User: Which surface of 7,8-dihydroneopterin aldolase from Bacteroidia does this 94-residue minibinder cover?

Target: MTTQIRLDKMKFYAYHGVMEQERNVGNHFTVDLTITAPLEAATRTDALEDTINYAEVFAVVKREMDIPSRLLEHVGGRILASLKASFPQITALEVKVSKMSPPFGGDVESAAVILRETYKA

Starting design: GSSRYRTYYFAFERGGKKRFAVLNVELDEDGNLKSVHVVIFLDKSPRKRPLPEERLRGKTLDELKAEFKAELRALGATNIRQVPNLFEAVKALQ

Folding the sequences together gives this model.
């Protein structure tokens, strides 16, 4: 059995950006997250200790999104590192960090980075 | 059901200095205002706030922009003009 947890379209007003005034103005961001982990036991036990708590995952993501970065890759990297550190049982992560209405692209709805990590057992 | 996002930049003058302001807008699928963040640079520190939901209810985007420009005028802004992006808003401060 392969098990995944997804948090889709976590919405933030945050202050990431290369330009100083961009970091002062802020913008709307979304984060999409897929967590792969060995959660089969939770399907039988119904025990919180056998799964990954969604509220704790959101709190980790929010903490990282509340710290400004210049690059989306950087904040995405911090999210991956913090999640793996907080939940060592994670075997793979995919995060998408999207900046809405990017200030440099007139006809671009969003700019996003996608980071994928697979961890050795 | 996905949201759409629009950002509007305004350059203006106040107290003999060039300034700028920003509306960051989230629209729902039907085009209704879902959330709006306002940023106004009058002094050293920007004034930033989300608008309360009652301020958005039943309001069109054009009405929001008109009300925002009126708010800027009430704060002493003159020569208010919409500019296409943040770079142009900051450059207009030169």
């Amino acid at each position: 059995m392969t098990t995944q947890i997804r948090l889709d379209k976590m919405k933030f007003y945050a202050y990431h950006g290369v330009m100083e005034q961009e970091r002062n103005v802020g913008n709307h961001f979304t984060v999409d997250l897929t967590i792969t982990a060995p959660l089969e036991a939770a399907t039988r036990t119904d025990a919180l200790e056998d799964t990954i708590n969604y509220a704790e995952v959101f709190a980790v993501v929010k903490r990282e999104m509340d710290i400004p970065s210049r690059l989306l890759e950087h904040v995405g990297g911090r999210i991956l590192a913090s999640l793996k550190a907080s939940f060592p049982q994670i075997t793979a992560l995919e995060v998408k960090v999207s900046k809405m209405s990017p200030p440099f692209g007139g006809d671009v709805e969003s700019a996003a980075v996608i980071l994928r990590e697979t961890y050795k057992a | 059901g996905s949201s759409r996002y629009r950002t509007y930049y305004f350059a203006f003058e106040r107290g003999g200095k060039k300034r700028f302001a920003v509306l960051n807008v989230e629209l729902d699928e039907d085009g209704n205002l879902k959330s709006v963040h306002v940023v106004i640079f009058l002094d050293k520190s920007p004034r930033k706030r989300p608008l309360p939901e009652e301020r958005l209810r039943g309001k069109t985007l054009d009405e929001l922009k008109a009300e925002f420009k009126a708010e800027l005028r009430a704060l002493g802004a003159t020569n208010i003009r919409q500019v296409p992006n943040l770079f142009e808003a900051v450059k207009a401060l030169q």

Advisor: It covers target strands carrying K11, Y13, H28 and M100, a helical stretch with Q21, N24 and V25, and nearby loops, including the one bearing S101 and P103. The binder meets this surface mainly with its own strands and its second helix. Every structure and binding outcome discussed here is computed, not measured.

User: What does F20S do to the starting design?

Advisor: It ranks worse. Binder F20, in the second strand, rests against target V25, and with serine the complex has no reliable predicted arrangement. The small polar side chain probably leaves that hydrophobic spot less well covered.

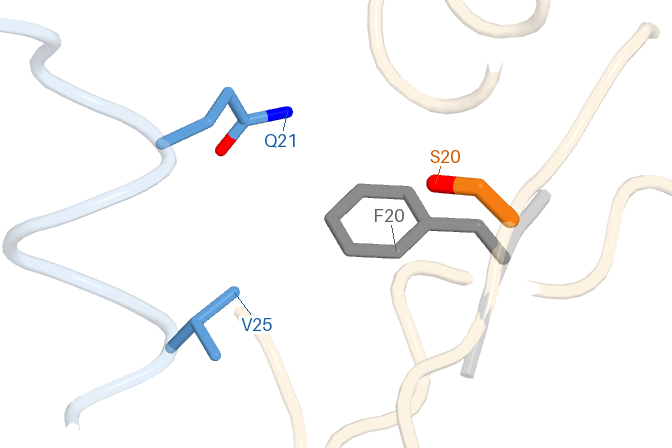
F20S beside target Q21 and V25, with the old side chain gray, the new one orange and target residues blue. Each close-up shows one of several predicted models, with close polar atoms joined by dashes; the description keeps to bonds found in a majority of the models.

User: And F41L together with N85Q?

Advisor: Predicted binding is weaker. Binder F41, in the third strand, lies against target N24 and V25, while binder loop residue N85 only grazes target P103. The variant's placement is uncertain, and neither substitution can be blamed alone.

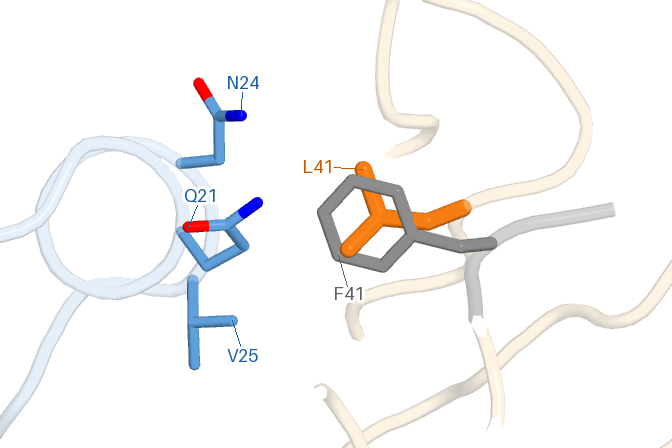
F41L near target Q21, N24 and V25.

User: How does N24E in the binder fare?

Advisor: It comes out far behind in the prediction. This second-strand asparagine sits against target Y13 and hydrogen bonds to both Y13 and the backbone of target G26. Glutamate yields no dependable docking. It is longer, charged and lacks the amide's hydrogen bond donor, so it probably cannot satisfy the same partners.

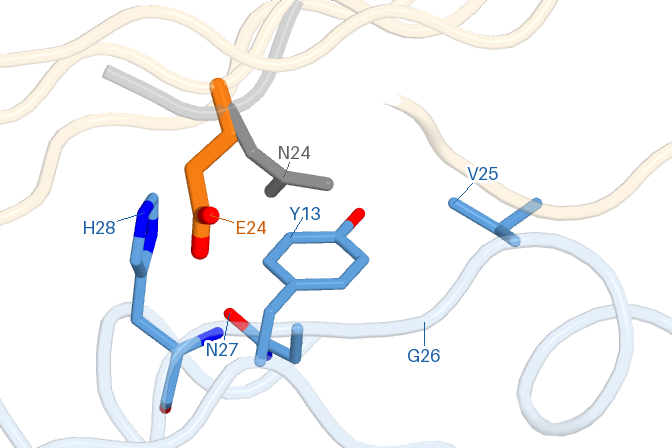
N24E, overlaid on the earlier design's pose, near target Y13 and G26.

User: What about E26D?

Advisor: This design is predicted to bind more weakly. Binder E26, in the second strand, forms a salt bridge with target K11. Aspartate keeps the charge but is one carbon shorter and may not reach as well, though the model is too uncertain to show this.

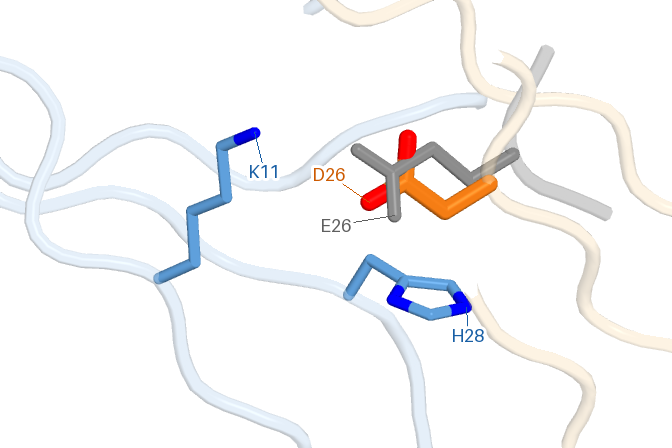
E26D with target K11 and H28.

User: What happens with Y5K?

Advisor: It ranks far worse. Binder Y5, in the first strand, nestles against target H28 and M100 and makes a backbone hydrogen bond to target S101. With lysine, no trustworthy binding mode emerges. A flexible, charged chain is presumably a poor replacement for the broad ring.

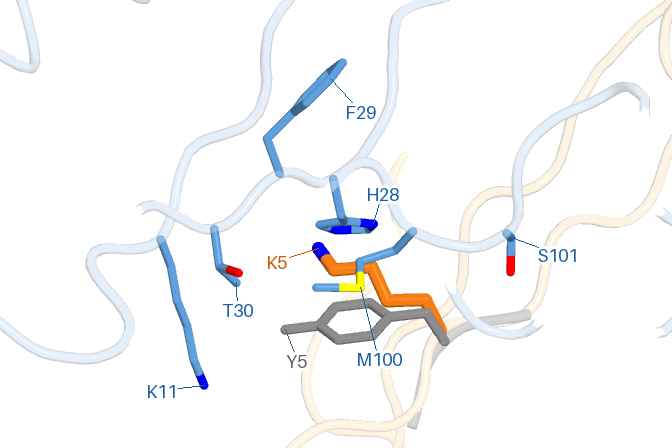
Y5K, superimposed on the earlier design's pose, near target H28, M100 and S101.

User: How does L86M compare?

Advisor: Predicted binding is essentially unchanged. Binder L86, in the second helix, contacts target Q21, E22 and P103. Methionine keeps these and also reaches target M19 and V25, but the wider contact brings no clear benefit, so leucine stays.

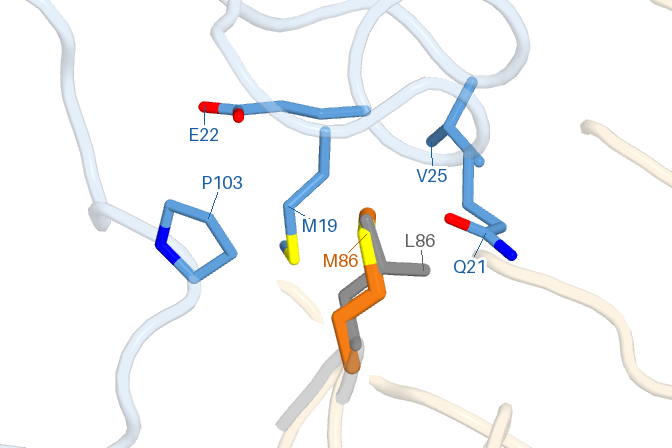
L86M among target M19, Q21, E22, V25 and P103.

User: And N85D?

Advisor: It ranks about the same and is not kept. The asparagine skims target P103, and aspartate skims P103 and G105, while binder F41 gains contact with target Q21. So loose a loop position seems to tolerate a negative charge.

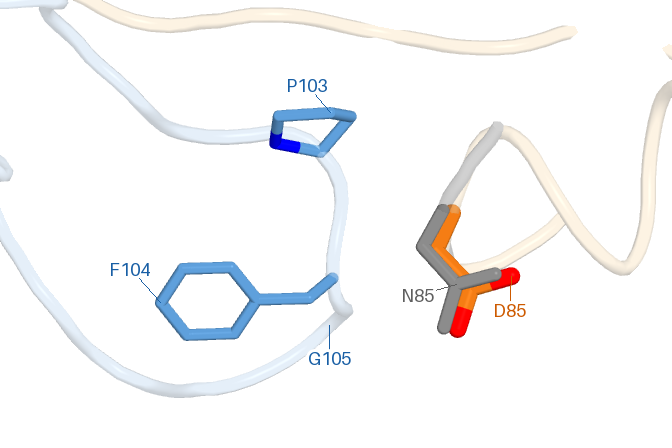
N85D beside target P103, F104 and G105.

User: What comes of pairing Y5Q with N85H?

Advisor: Predicted binding is far weaker, and the binder cannot be placed reliably. Glutamine removes the ring that meets target H28 and M100, and histidine alters the faint contact with target P103. Given Y5K, the lost tyrosine is the likelier cause, but this pair does not isolate it.

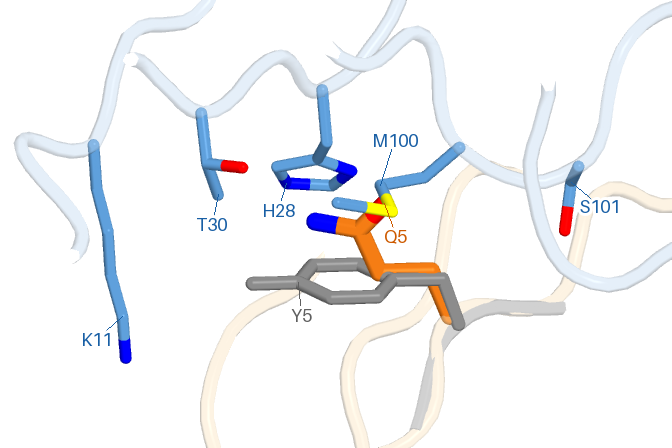
Y5Q, laid onto the earlier design's pose, with target H28, M100 and S101.

User: What about Y5I alone?

Advisor: It falls far behind in the prediction, again without a credible docked structure. Isoleucine is hydrophobic, so that property alone appears insufficient against target H28 and M100. Tyrosine's flat shape, reach or hydroxyl may matter.

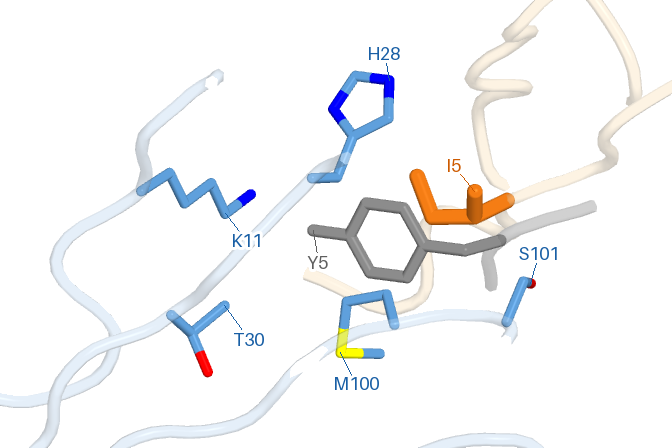
Y5I near target H28, M100 and S101.

User: How does F41R do?

Advisor: It comes out level. Phenylalanine's packing against target N24 and V25 gives way to a hydrogen bond from arginine to target Q21. One interaction may offset the other, and the substitution is not carried forward.

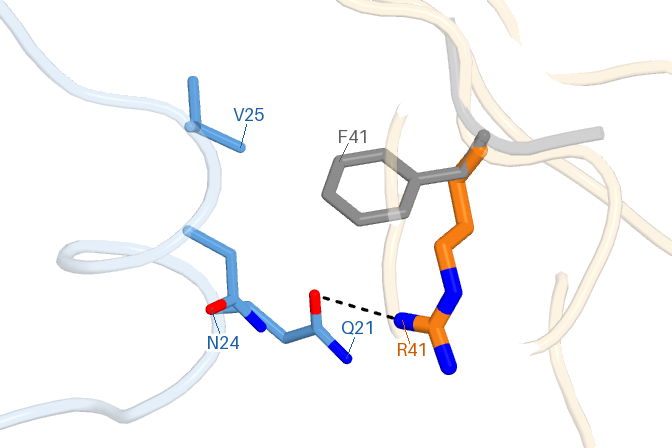
F41R with target Q21, N24 and V25.

User: And Y5F with V22A?

Advisor: The pair ranks worse, with no firm prediction of how it sits. Phenylalanine keeps a ring for target H28 and M100 but drops the hydroxyl, while alanine trims binder V22, a second-strand contact with target V25. Either loss could be responsible, so the hydroxyl's value remains open.

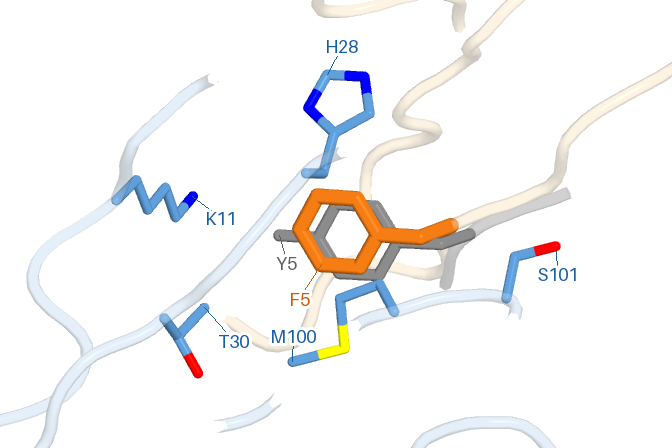
Y5F beside target H28, M100 and S101.

User: What does S35D do?

Advisor: It is predicted to bind more tightly and replaces the starting sequence as the working design. Binder S35, in the third strand, hydrogen bonds to target H28, and aspartate retains that bond. A carboxylate may be a stronger partner for histidine, particularly if the ring carries some positive charge.

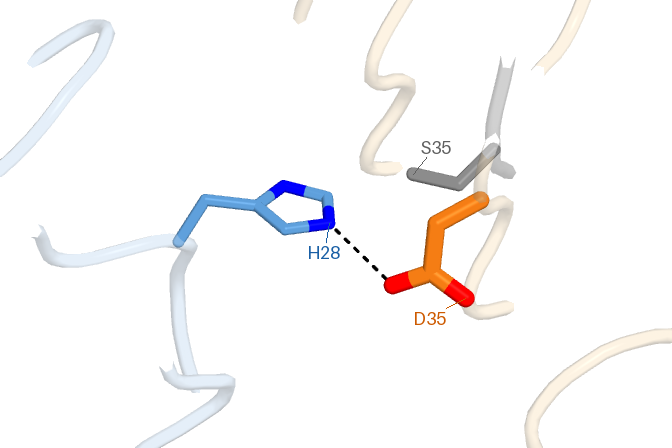
S35D beside target H28.

User: What if F41Y and N85S are added to that?

Advisor: The design comes out ahead in the prediction, so both join the working design. Before the change, binder F41 presses against target Q21, N24 and V25, and binder N85 against target G105. Afterward, tyrosine only brushes the same helical residues, and serine lightly meets target P103, F104 and G105. These lighter contacts do not explain the gain, and neither substitution earns separate credit.

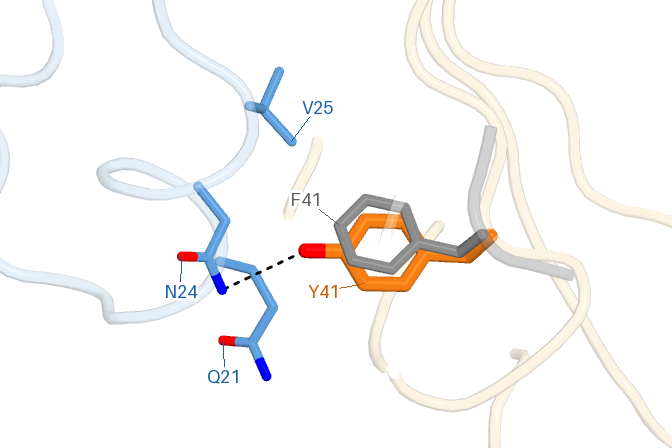
F41Y near target Q21, N24 and V25.

User: How about K48R?

Advisor: The ranking hardly moves, and lysine stays. Binder K48, in the fourth strand, hydrogen bonds to the backbone of target N24. Arginine instead lies against target Y15 and hydrogen bonds to it, apparently an even trade.

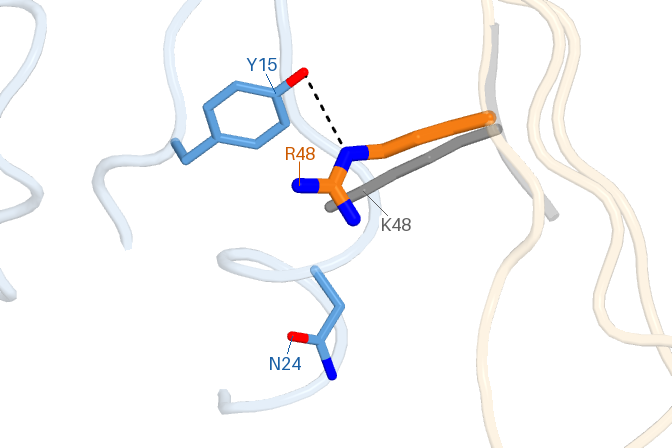
K48R with target Y15 and N24.

User: What do F20W and E26L do together?

Advisor: They rank far worse than the working design. Tryptophan makes fuller contact with target V25 than phenylalanine does, and binder L86 also reaches V25. Leucine at 26 still touches target H28 but cannot form the salt bridge to target K11. Binder S3 loses its hydrogen bond to K11 too, and a backbone hydrogen bond between binder L86 and target P103 disappears. Leaving K11 without these partners is a plausible cause that fits E26D, although the tryptophan may contribute.

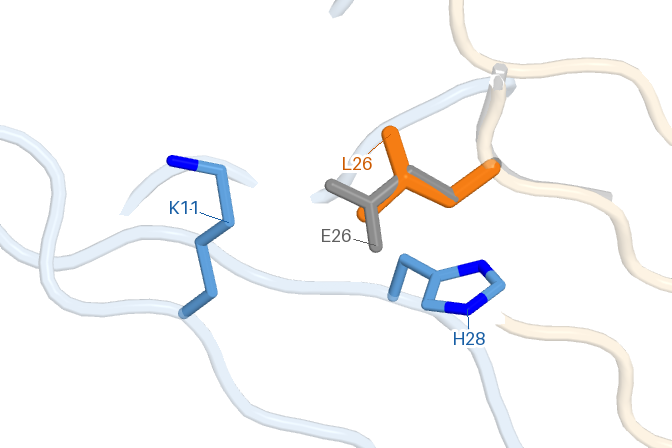
E26L near target K11 and H28.

User: And P46I with T78V?

Advisor: Predicted binding stays about the same, so neither loop substitution is kept. Isoleucine settles against target N24, which proline only grazes, while position 78 has no lasting target contact with either side chain. Binder F20 gains packing with target Q21 and V25, and binder Y41 with Q21, without any clear benefit.

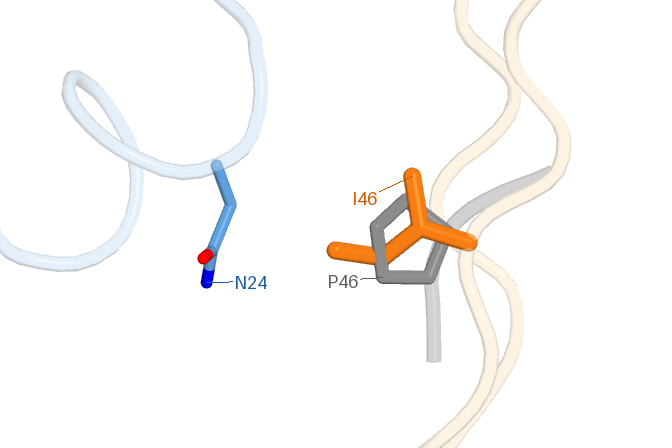
P46I beside target N24.

User: What is the result of T7S?

Advisor: Predicted binding is stronger, and S7 enters the working design. Threonine at this first-strand position only brushes target N27 and S101. Serine hydrogen bonds to S101 through both backbone and side chain, while binder Y5 gives up its backbone bond to that residue. Removing threonine's methyl group may let the strand fit the target loop more closely.

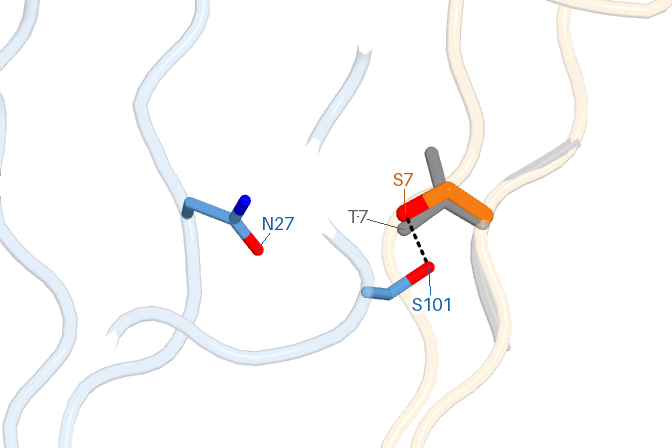
T7S with target N27 and S101.

User: How does R55E fare?

Advisor: It ties with the working design and is left out. Neither arginine nor glutamate at this binder loop position steadily touches the target, which may be why reversing the charge matters little. Elsewhere, binder F20 gains contact with target V25, binder Y41 gains packing with target N24 and V25, and binder E26 loses its packing with target H28.

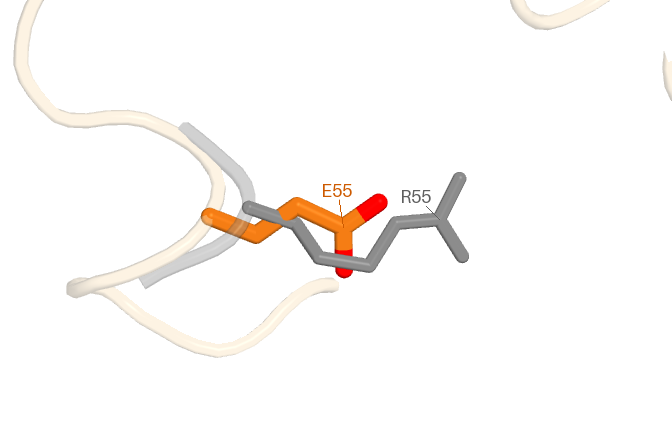
R55E, with no target residue close enough to be drawn.

User: What about Y41V combined with K48R?

Advisor: It ranks about the same, and neither is adopted. In the working design, binder Y41 hydrogen bonds to target N24, whereas valine merely skims target Q21 and V25. Arginine keeps lysine's bond to the target N24 backbone and adds contact with target Y15. Binder F20 and P46 gain packing with target V25 and N24 respectively, and binder E26 loses it with target H28. The gains and losses may cancel.

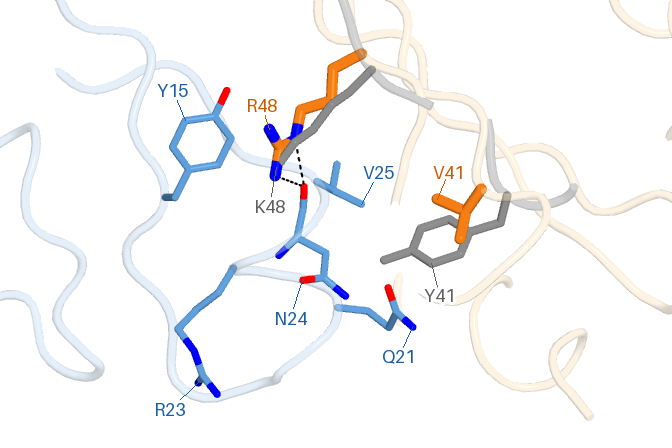
K48R and Y41V near target Y15, Q21, N24 and V25.

User: Which design is best overall?

Advisor: The one carrying T7S, S35D, F41Y and N85S. It ranks far better than the start, and its interface is predicted with confidence.

Final design: GSSRYRSYYFAFERGGKKRFAVLNVELDEDGNLKDVHVVIYLDKSPRKRPLPEERLRGKTLDELKAEFKAELRALGATNIRQVPSLFEAVKALQ

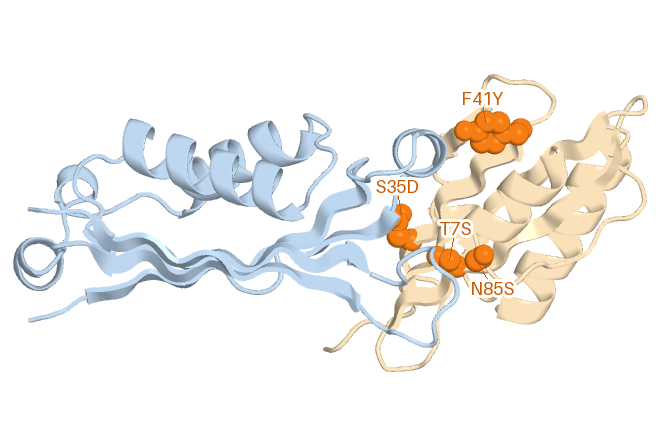
The whole final complex, with the target pale blue, the binder pale orange and the side chains changed by T7S, S35D, F41Y and N85S as orange spheres.

User: What does this target want from a binder?

Advisor: The predictions favor closely matched side chains along the binder's strands: tyrosine at 5 against target H28 and M100, asparagine at 24 for target Y13 and G26, glutamate at 26 for target K11, aspartate at 35 for target H28, and a small serine at 7 for target S101. Beside these, the favored design covers the target helix around Q21 and V25 with hydrophobic binder residues F20, V22, V39, L86 and V90.

Tyrosine at binder position 41 and serine at 85 are favored as a pair, though both positions accept some alternatives, as do 48 and 86. The predictions argue against nonaromatic replacements at binder position 5, glutamate at 24, serine at 20, and shortening or probably removing the acid at 26. Extra contacts alone do not reliably strengthen predicted binding.